Target, a PilZ domain-containing protein from Bacillaceae: MGDRRYKRNEAFRYDFGKPLNCEYRQIKVVHDNIEIKSAPNAGEILNISPNGLQLSSEKGNRNLKNGEKVEFTFTLATEPFVMIGEVVWEKNEFHSTLYGVKFLTLGMEKAIVDDLKKFAKNQLKK

Starting nanobody, numbered sequentially along the chain: QVQLVESGGGLVQAGGSLRLSCAASGSIFSTAPGGWYRQAPGKQRELVAAITSLGRTNYADSVKGRFTLSRDNAKNTVYLQMNSLKPEDTAVYYCNVQRVRAYWGQGTQVTVSS

Predicted structure:
């Protein structure tokens, strides 16, 4: 599976040929407005857009649920992104569980697009 | 209850400068991602500048090189330094702090005369 180029003229998604490693943490809100984060879990991002991502997580990890809030840390080019998202669907597979995630973090859409362009350009040089 | 208090707006001549401040009050959310948005009459609210909890900044193309976002964690305050102001920068400027919930200030008017 090879890397995929950024699409400019539609609701764009970048499909990673080799999944992108990420770290994610479940967030629980307790006692009104207090947020508690889980320990970090390793995961893989299969695709990403400015508005969300698709996560693959191994069966040994704790299952996420629809509606669950999750913090993602990942790097596309130079500096890491820290994005909060909400799980909107799940799909069980043989070795993994896939999750659709929509981003709740605002204001990073352009930064994601810019870094995806850098990522895609670097893949073409290889 | 998180409250955001904006200040620094006003009237300025084109080419001038203003510094907006947004202080968080009554909350511990000062380290959350945040930034500045603006809305001119009849326009959609648009991003001006944003900063992540790790300090990464992102600017709208229309303000790059003219506006600088900074954060003072000790004061729970985010700043927007606006230089080389243009009449098209005229808008109500809103600060935002984003965690699982989004918090918005009431807005501060910036008016740039030609």

All structures and binding outcomes below were predicted by computation, not measured.

## Trial 1: Ala50 and Gln98

Binder Ala50, which rested on target Gly107, was changed to Lys, and Gln98, which grazed target Leu104, Thr105 and Leu106, to Tyr. In silico, affinity declined relative to the parent, here the starting nanobody. No reliable pose emerged; either larger side chain may have crowded this target loop.

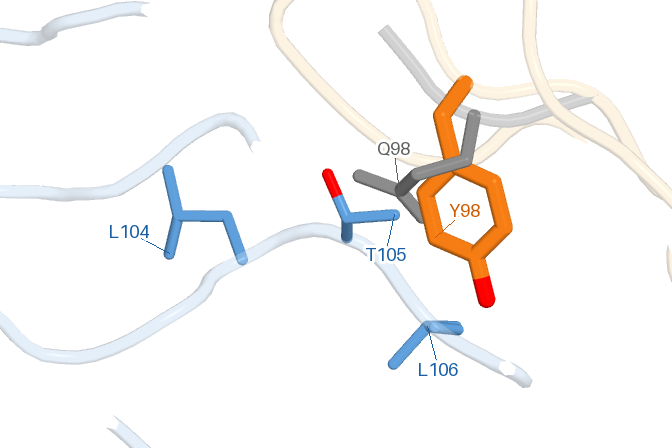
Gln98 to Tyr, with the old side chain gray, the new one orange, and target Leu104, Thr105 and Leu106 blue. Dashes in these pictures mark polar contacts in a single prediction; the text counts only contacts that most of the models share.

## Trial 2: Arg56 and Val100

The replacements were Arg56 to Ser and Val100 to Tyr. The arginine contacted target Glu79 and Phe81 and formed a salt bridge with Asp115; the valine lay against target Ile27, Val29, Glu35 and Lys69. Of the two designs, the better predicted binder was the parent. The variant's placement was uncertain, though serine could not have kept the salt bridge.

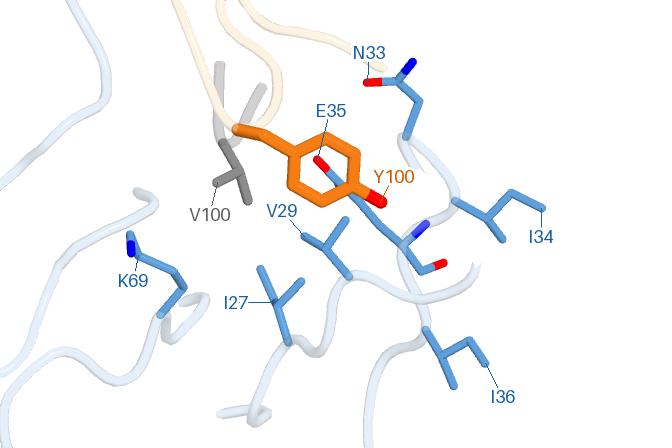
Val100 to Tyr near target Ile27, Val29, Glu35 and Lys69.

## Trial 3: Asn96 and Arg99

In CDR3, Asn96, which brushed target Leu106, went to Asp, and Arg99, salt-bridged to target Glu35, to His. The prediction was that these replacements weakened binding. No dependable pose was found. Mostly neutral histidine was probably a poor partner for the glutamate.

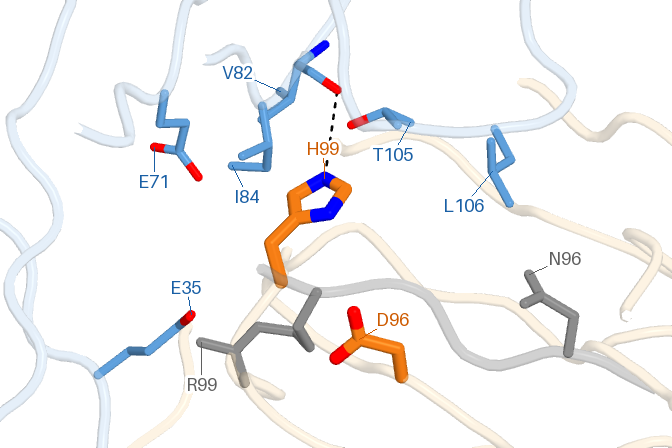
Asn96 to Asp and Arg99 to His near target Glu35, Glu71 and Leu106.

## Trial 4: Ile28 and Ala102

Ile28 in CDR1 went to Asn and Ala102 in CDR3 to Ile; neither had touched the target consistently. Computed affinity improved greatly, and the variant became the parent. Binder Ile102 packed against target Leu106, whose backbone gained a hydrogen bond from binder Gln98, while binder Arg56 settled against target Glu79. Since Asn28 made no lasting contact, the new hydrophobic packing seemed the likelier cause, though neither replacement was tested alone.

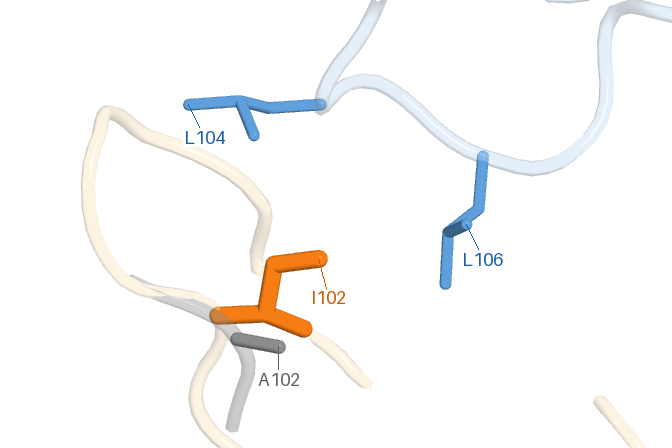
Ala102 to Ile beside target Leu104 and Leu106.

## Trial 5: Leu54 and Arg99

Leu54 in CDR2, which covered target Pro80 and Val82, went to Ala, and Arg99, paired with target Glu35, to Gly. The parent was by far the better predicted binder. The variant could not be placed reliably, plausibly because a hydrophobic contact and a charge pair were removed together.

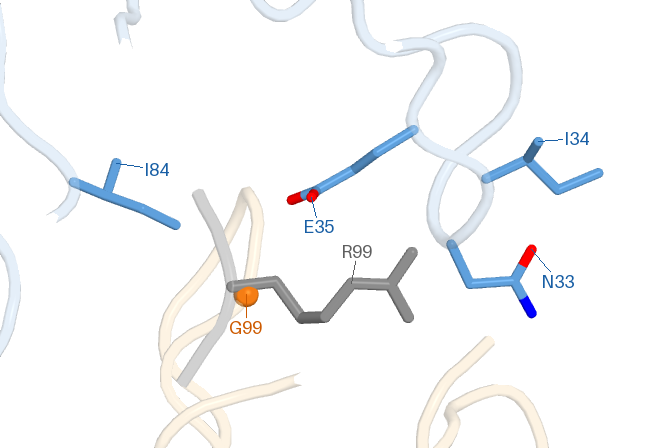
Arg99 to Gly near target Asn33, Ile34, Glu35 and Ile84.

## Trial 6: Ser27 and Tyr103

Binder Ser27, without a stable contact, went to Thr, and Tyr103, which skimmed target Asn33, to Met. Binding was predicted to weaken. Thr27 stayed free and Met103 skimmed the same residue, so the contacts did not explain the decline.

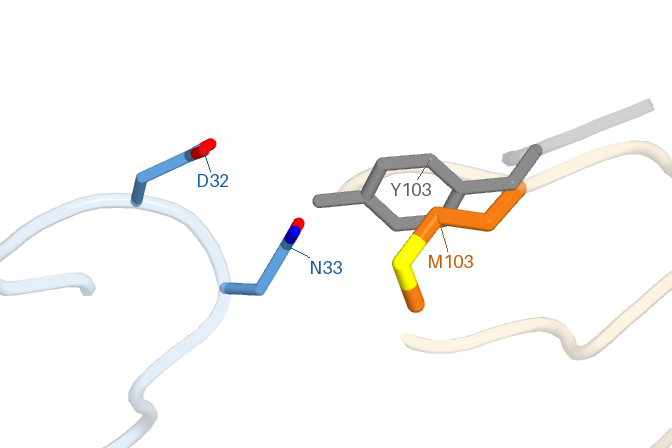
Tyr103 to Met beside target Asp32 and Asn33.

## Trial 7: Leu54 and Arg101

Binder Leu54, lying on target Pro80 and Val82, went to Val, and Arg101, just reaching target Glu35, to Ile. In silico, affinity fell far below the parent's. Val54 kept only target Pro80, and Ile101 grazed target residues 34 to 36. The pose shifted, separating binder Asn58 from target Ala111 and breaking the salt bridge from binder Asp61 to target Lys110. The shorter valine may have seated CDR2 less well.

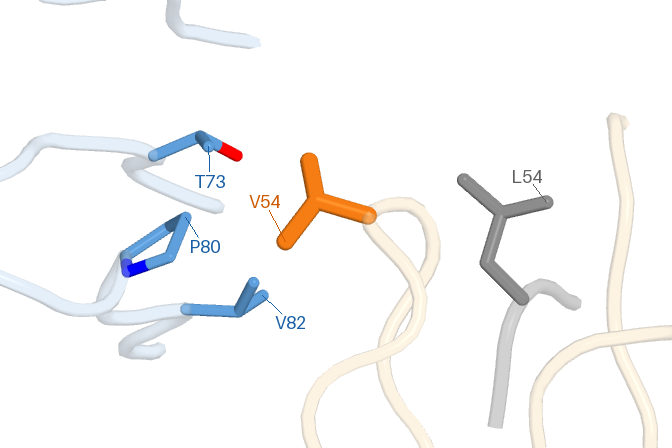
Leu54 to Val near target Thr73, Pro80 and Val82.

## Trial 8: Asn96 and Tyr103

Binder Asn96, now without a lasting contact, went to Gln, and Tyr103, lightly touching target Asn33, to Ile. Of the two designs, the modelling strongly favored the parent. No trustworthy pose emerged. Such marginal contacts could not account for the loss; perhaps these residues supported the shape of CDR3.

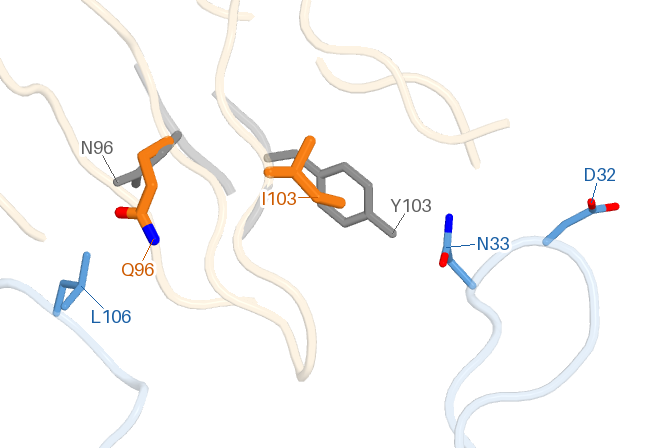
Asn96 to Gln and Tyr103 to Ile near target Asp32, Asn33 and Leu106.

## Trial 9: Ser53 and Leu54

Binder Ser53, which brushed target Val82, went to Pro, and Leu54, on target Pro80 and Val82, to Ala. The pair was predicted to weaken binding. Neither new residue held a contact, binder Arg56 lost its hydrogen bond and packing with target Glu79, and binder Asn58 left target Met108. Removing the leucine may have loosened the surrounding loop.

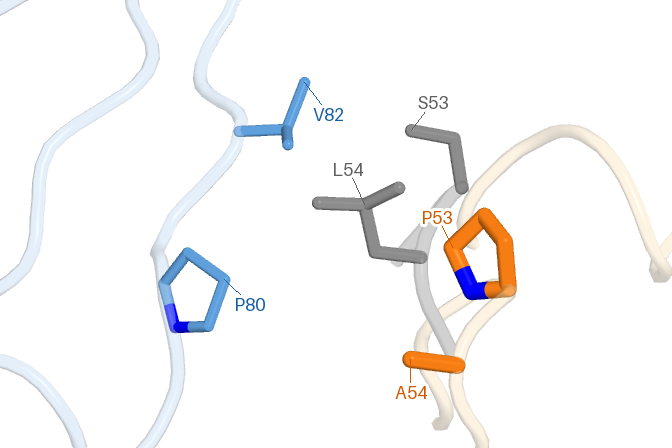
Ser53 to Pro and Leu54 to Ala beside target Pro80 and Val82.

## Trial 10: Ser53 and Arg56

Ser53 to Pro, at the edge of target Val82, was combined with Arg56 to Lys. The arginine had engaged target Glu79, Phe81 and Asp115. Computed affinity dropped steeply relative to the parent, and the pose was unresolved. Lysine kept the charge, so arginine's flat, hydrogen-bonding guanidinium group may have mattered too.

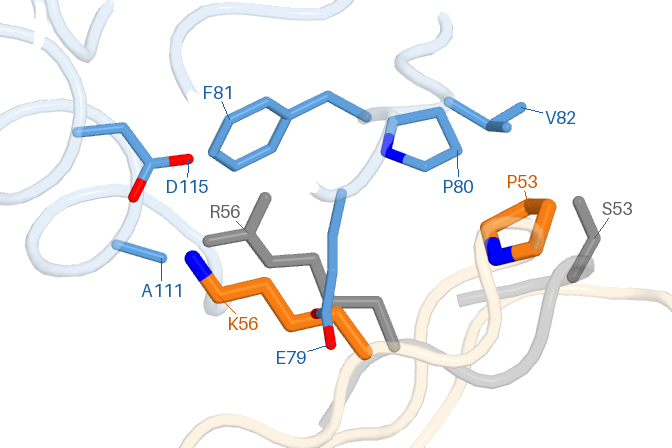
Ser53 to Pro and Arg56 to Lys near target Glu79, Phe81, Val82 and Asp115.

## Trial 11: Ser27 and Gln98

Binder Ser27, with no regular partner, went to Asp, and Gln98, which lay against target Leu106 and hydrogen-bonded to its backbone, to Phe. The parent was much the better predicted binder. Phe98 packed against target Ile84 and Leu104, Asp27 grazed target Asn33 and Ile34, and binder Arg56 gained a hydrogen bond to target Thr78. These additions apparently could not replace the glutamine's hydrogen bond.

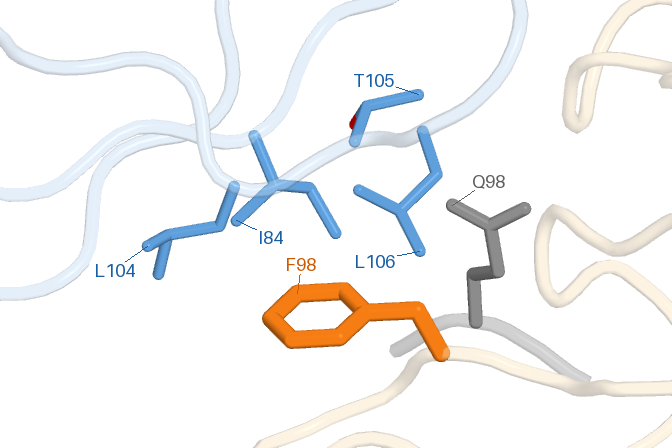
Gln98 to Phe among target Ile84, Leu104, Thr105 and Leu106.

## Trial 12: Asn96 and Val100

Binder Asn96, lacking a stable contact, went to Met, and Val100, against target Ile27, Val29, Glu35 and Lys69, to Leu. The expected effect was weaker binding. Leu100 kept the backbone hydrogen bond to target Glu35 but lost packing with it and Val29. Met96 just reached target Leu106, while binder Gln98 stopped packing there and bonded to the backbone of target Leu104. Leucine probably fitted the patch less neatly than compact valine.

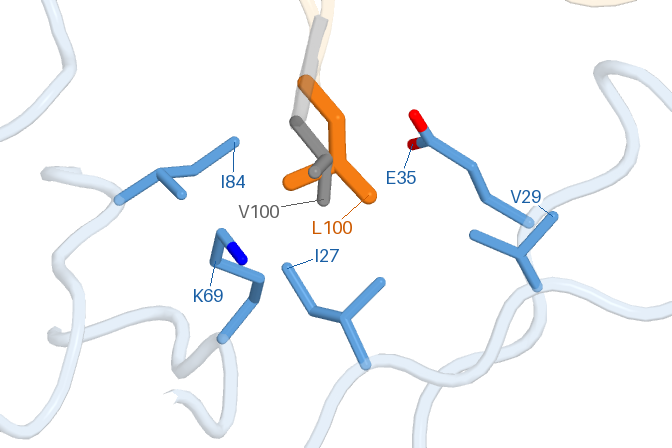
Val100 to Leu among target Ile27, Val29, Glu35 and Lys69.

## Trial 13: Ser27 and Val100

Binder Ser27, still unengaged, went to Leu, and Val100, on the patch around target Ile27 and Val29, to Phe. In silico, affinity declined sharply from the parent's. No reliable pose was obtained. Like tyrosine and leucine earlier, phenylalanine may have been too large for position 100.

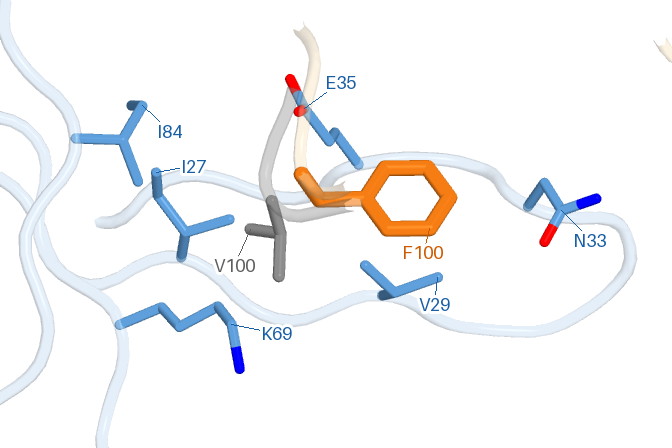
Val100 to Phe near target Ile27, Val29, Glu35 and Lys69.

## Trial 14: Gln98 and Arg99

Binder Gln98, bonded to the backbone of target Leu106, went to Glu, and Arg99, paired with target Glu35, to Thr. The better predicted binder, by a wide margin, was the parent. The variant's pose was uncertain. Glutamate lacks glutamine's hydrogen-bond donor, and a more negative CDR3 probably suited target Glu35 poorly.

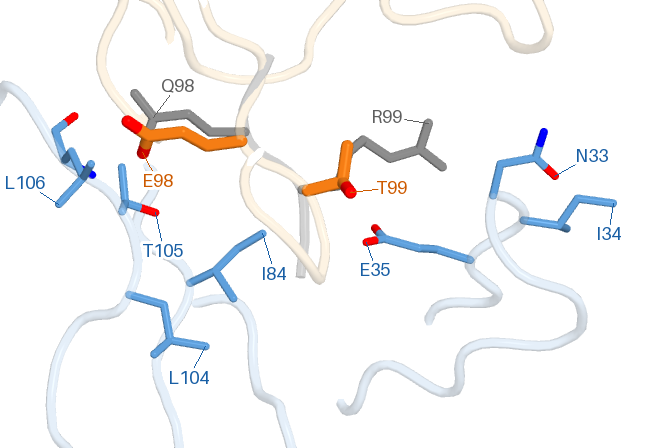
Gln98 to Glu and Arg99 to Thr near target Glu35, Ile84 and Leu106.

## Trial 15: Pro33 and Ser53

Pro33 in CDR1, without a persistent contact, went to Phe, and Ser53, grazing target Val82, to Pro. Binding was predicted to strengthen, and both replacements entered the parent. Phe33 packed against target Val82, Ile84 and Thr105, while Pro53 only brushed Val82. Binder Arg99 gained a salt bridge to target Glu71 but approached the like-charged Lys37. Binder Leu54 lost target Pro80, and binder Val100 lost target Glu35. The aromatic ring's cover of a largely nonpolar surface plausibly outweighed those losses, although its effect was not isolated.

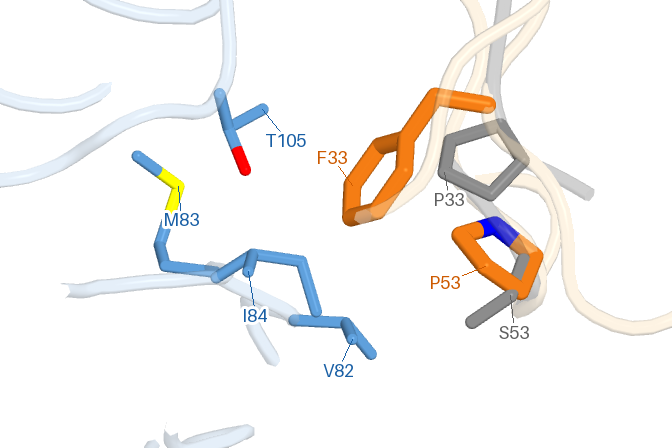
Pro33 to Phe and Ser53 to Pro beside target Val82, Met83, Ile84 and Thr105.

## Trial 16: Arg56 and Gln98

Binder Arg56, engaging target Thr78, Glu79, Phe81 and Asp115, went to Tyr, and Gln98, on target Thr105 and Leu106, to Asp. Modelled affinity fell far below the parent's, with no dependable pose. Tyrosine could not form the salt bridge, and aspartate probably could not keep the hydrogen bond to the target backbone.

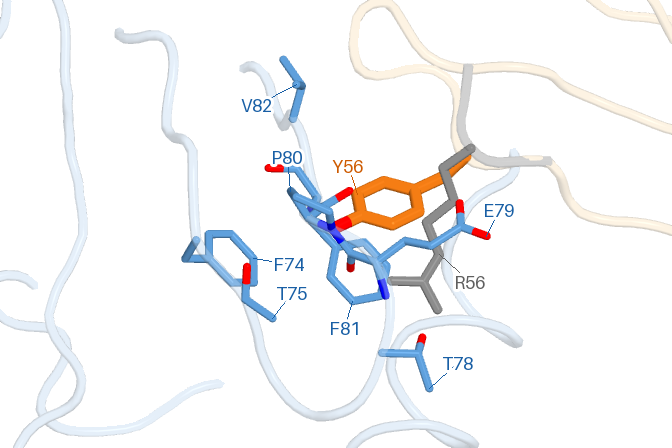
Arg56 to Tyr near target Thr78, Glu79, Pro80 and Phe81.

## Trial 17: Gly26 and Val100

Binder Gly26, which skimmed target Asn33, went to Ala, and Val100, against target Ile27, Val29 and Lys69, to Pro. Of the two designs, the parent was predicted to bind far better. The variant could not be placed with confidence. Both replacements restrict the backbone and may have distorted their loops.

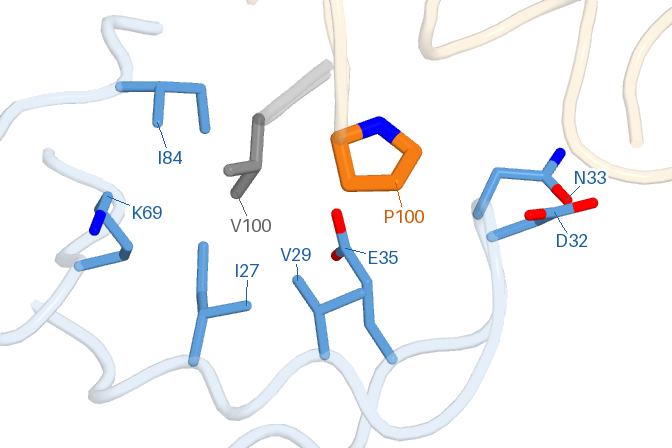
Val100 to Pro near target Ile27, Val29, Glu35 and Lys69.

## Trial 18: Thr57 and Arg101

Binder Thr57, with no consistent contact, went to Ile, and Arg101, which brushed target Asp32, to Thr. The prediction was stronger binding, and the variant became the parent. Neither new residue held the target, but binder Leu54 regained target Pro80 and binder Asp61 packed against target Lys110. The benefit was presumably indirect; the contacts did not reveal how it arose.

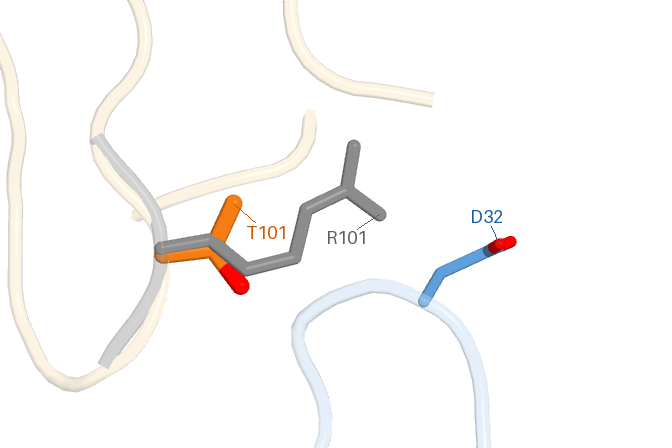
Arg101 to Thr beside target Asp32.

## The resulting design

The best design came from trial 18 and was predicted to bind far better than the start. It carried Ile28 to Asn, Pro33 to Phe, Ser53 to Pro, Thr57 to Ile, Arg101 to Thr and Ala102 to Ile.

Final sequence: QVQLVESGGGLVQAGGSLRLSCAASGSNFSTAFGGWYRQAPGKQRELVAAITPLGRINYADSVKGRFTLSRDNAKNTVYLQMNSLKPEDTAVYYCNVQRVTIYWGQGTQVTVSS

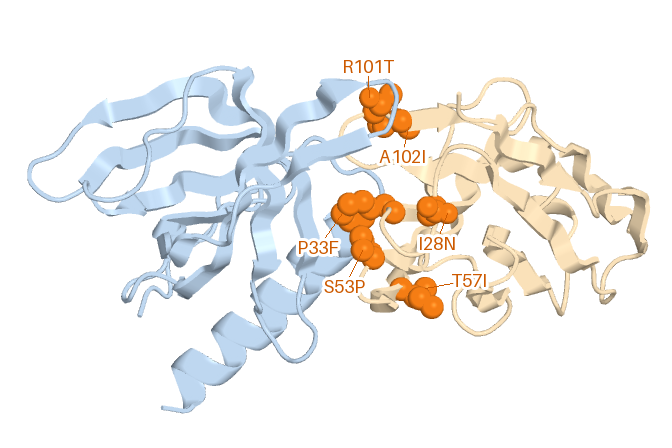
The final complex, with the target pale blue, the binder pale orange and side chains that differ from the start as orange spheres.

Because replacements came in pairs, preferences at single positions remained inferences. The predictions favored hydrophobic binder side chains on the target's nonpolar patches: aromatic Phe33 over target Val82 and Ile84, Leu54 on target Pro80 and Val82, Ile102 on target Leu106, and compact Val100 against target Ile27 and Val29.

They also favored keeping the binder's polar anchors: Arg56 at target Glu79 and Asp115, Arg99 at target Glu35 and Glu71, and the neutral amide of Gln98 at the backbone of target Leu106. Binder Tyr37 and Asn58 hydrogen-bonded to the backbone of target Gly107, and binder Asp61 paired with target Lys110, but these were never varied.

Designs fared worse in the predictions when they shortened binder Leu54, replaced Arg56, Gln98 or Arg99, or put a larger residue or proline at position 100. Those altering Ser27, Asn96 or Tyr103 also lost ground, despite little direct contact there. Overall, the predictions favored adding hydrophobic contact from unengaged loop positions while leaving the anchors in place.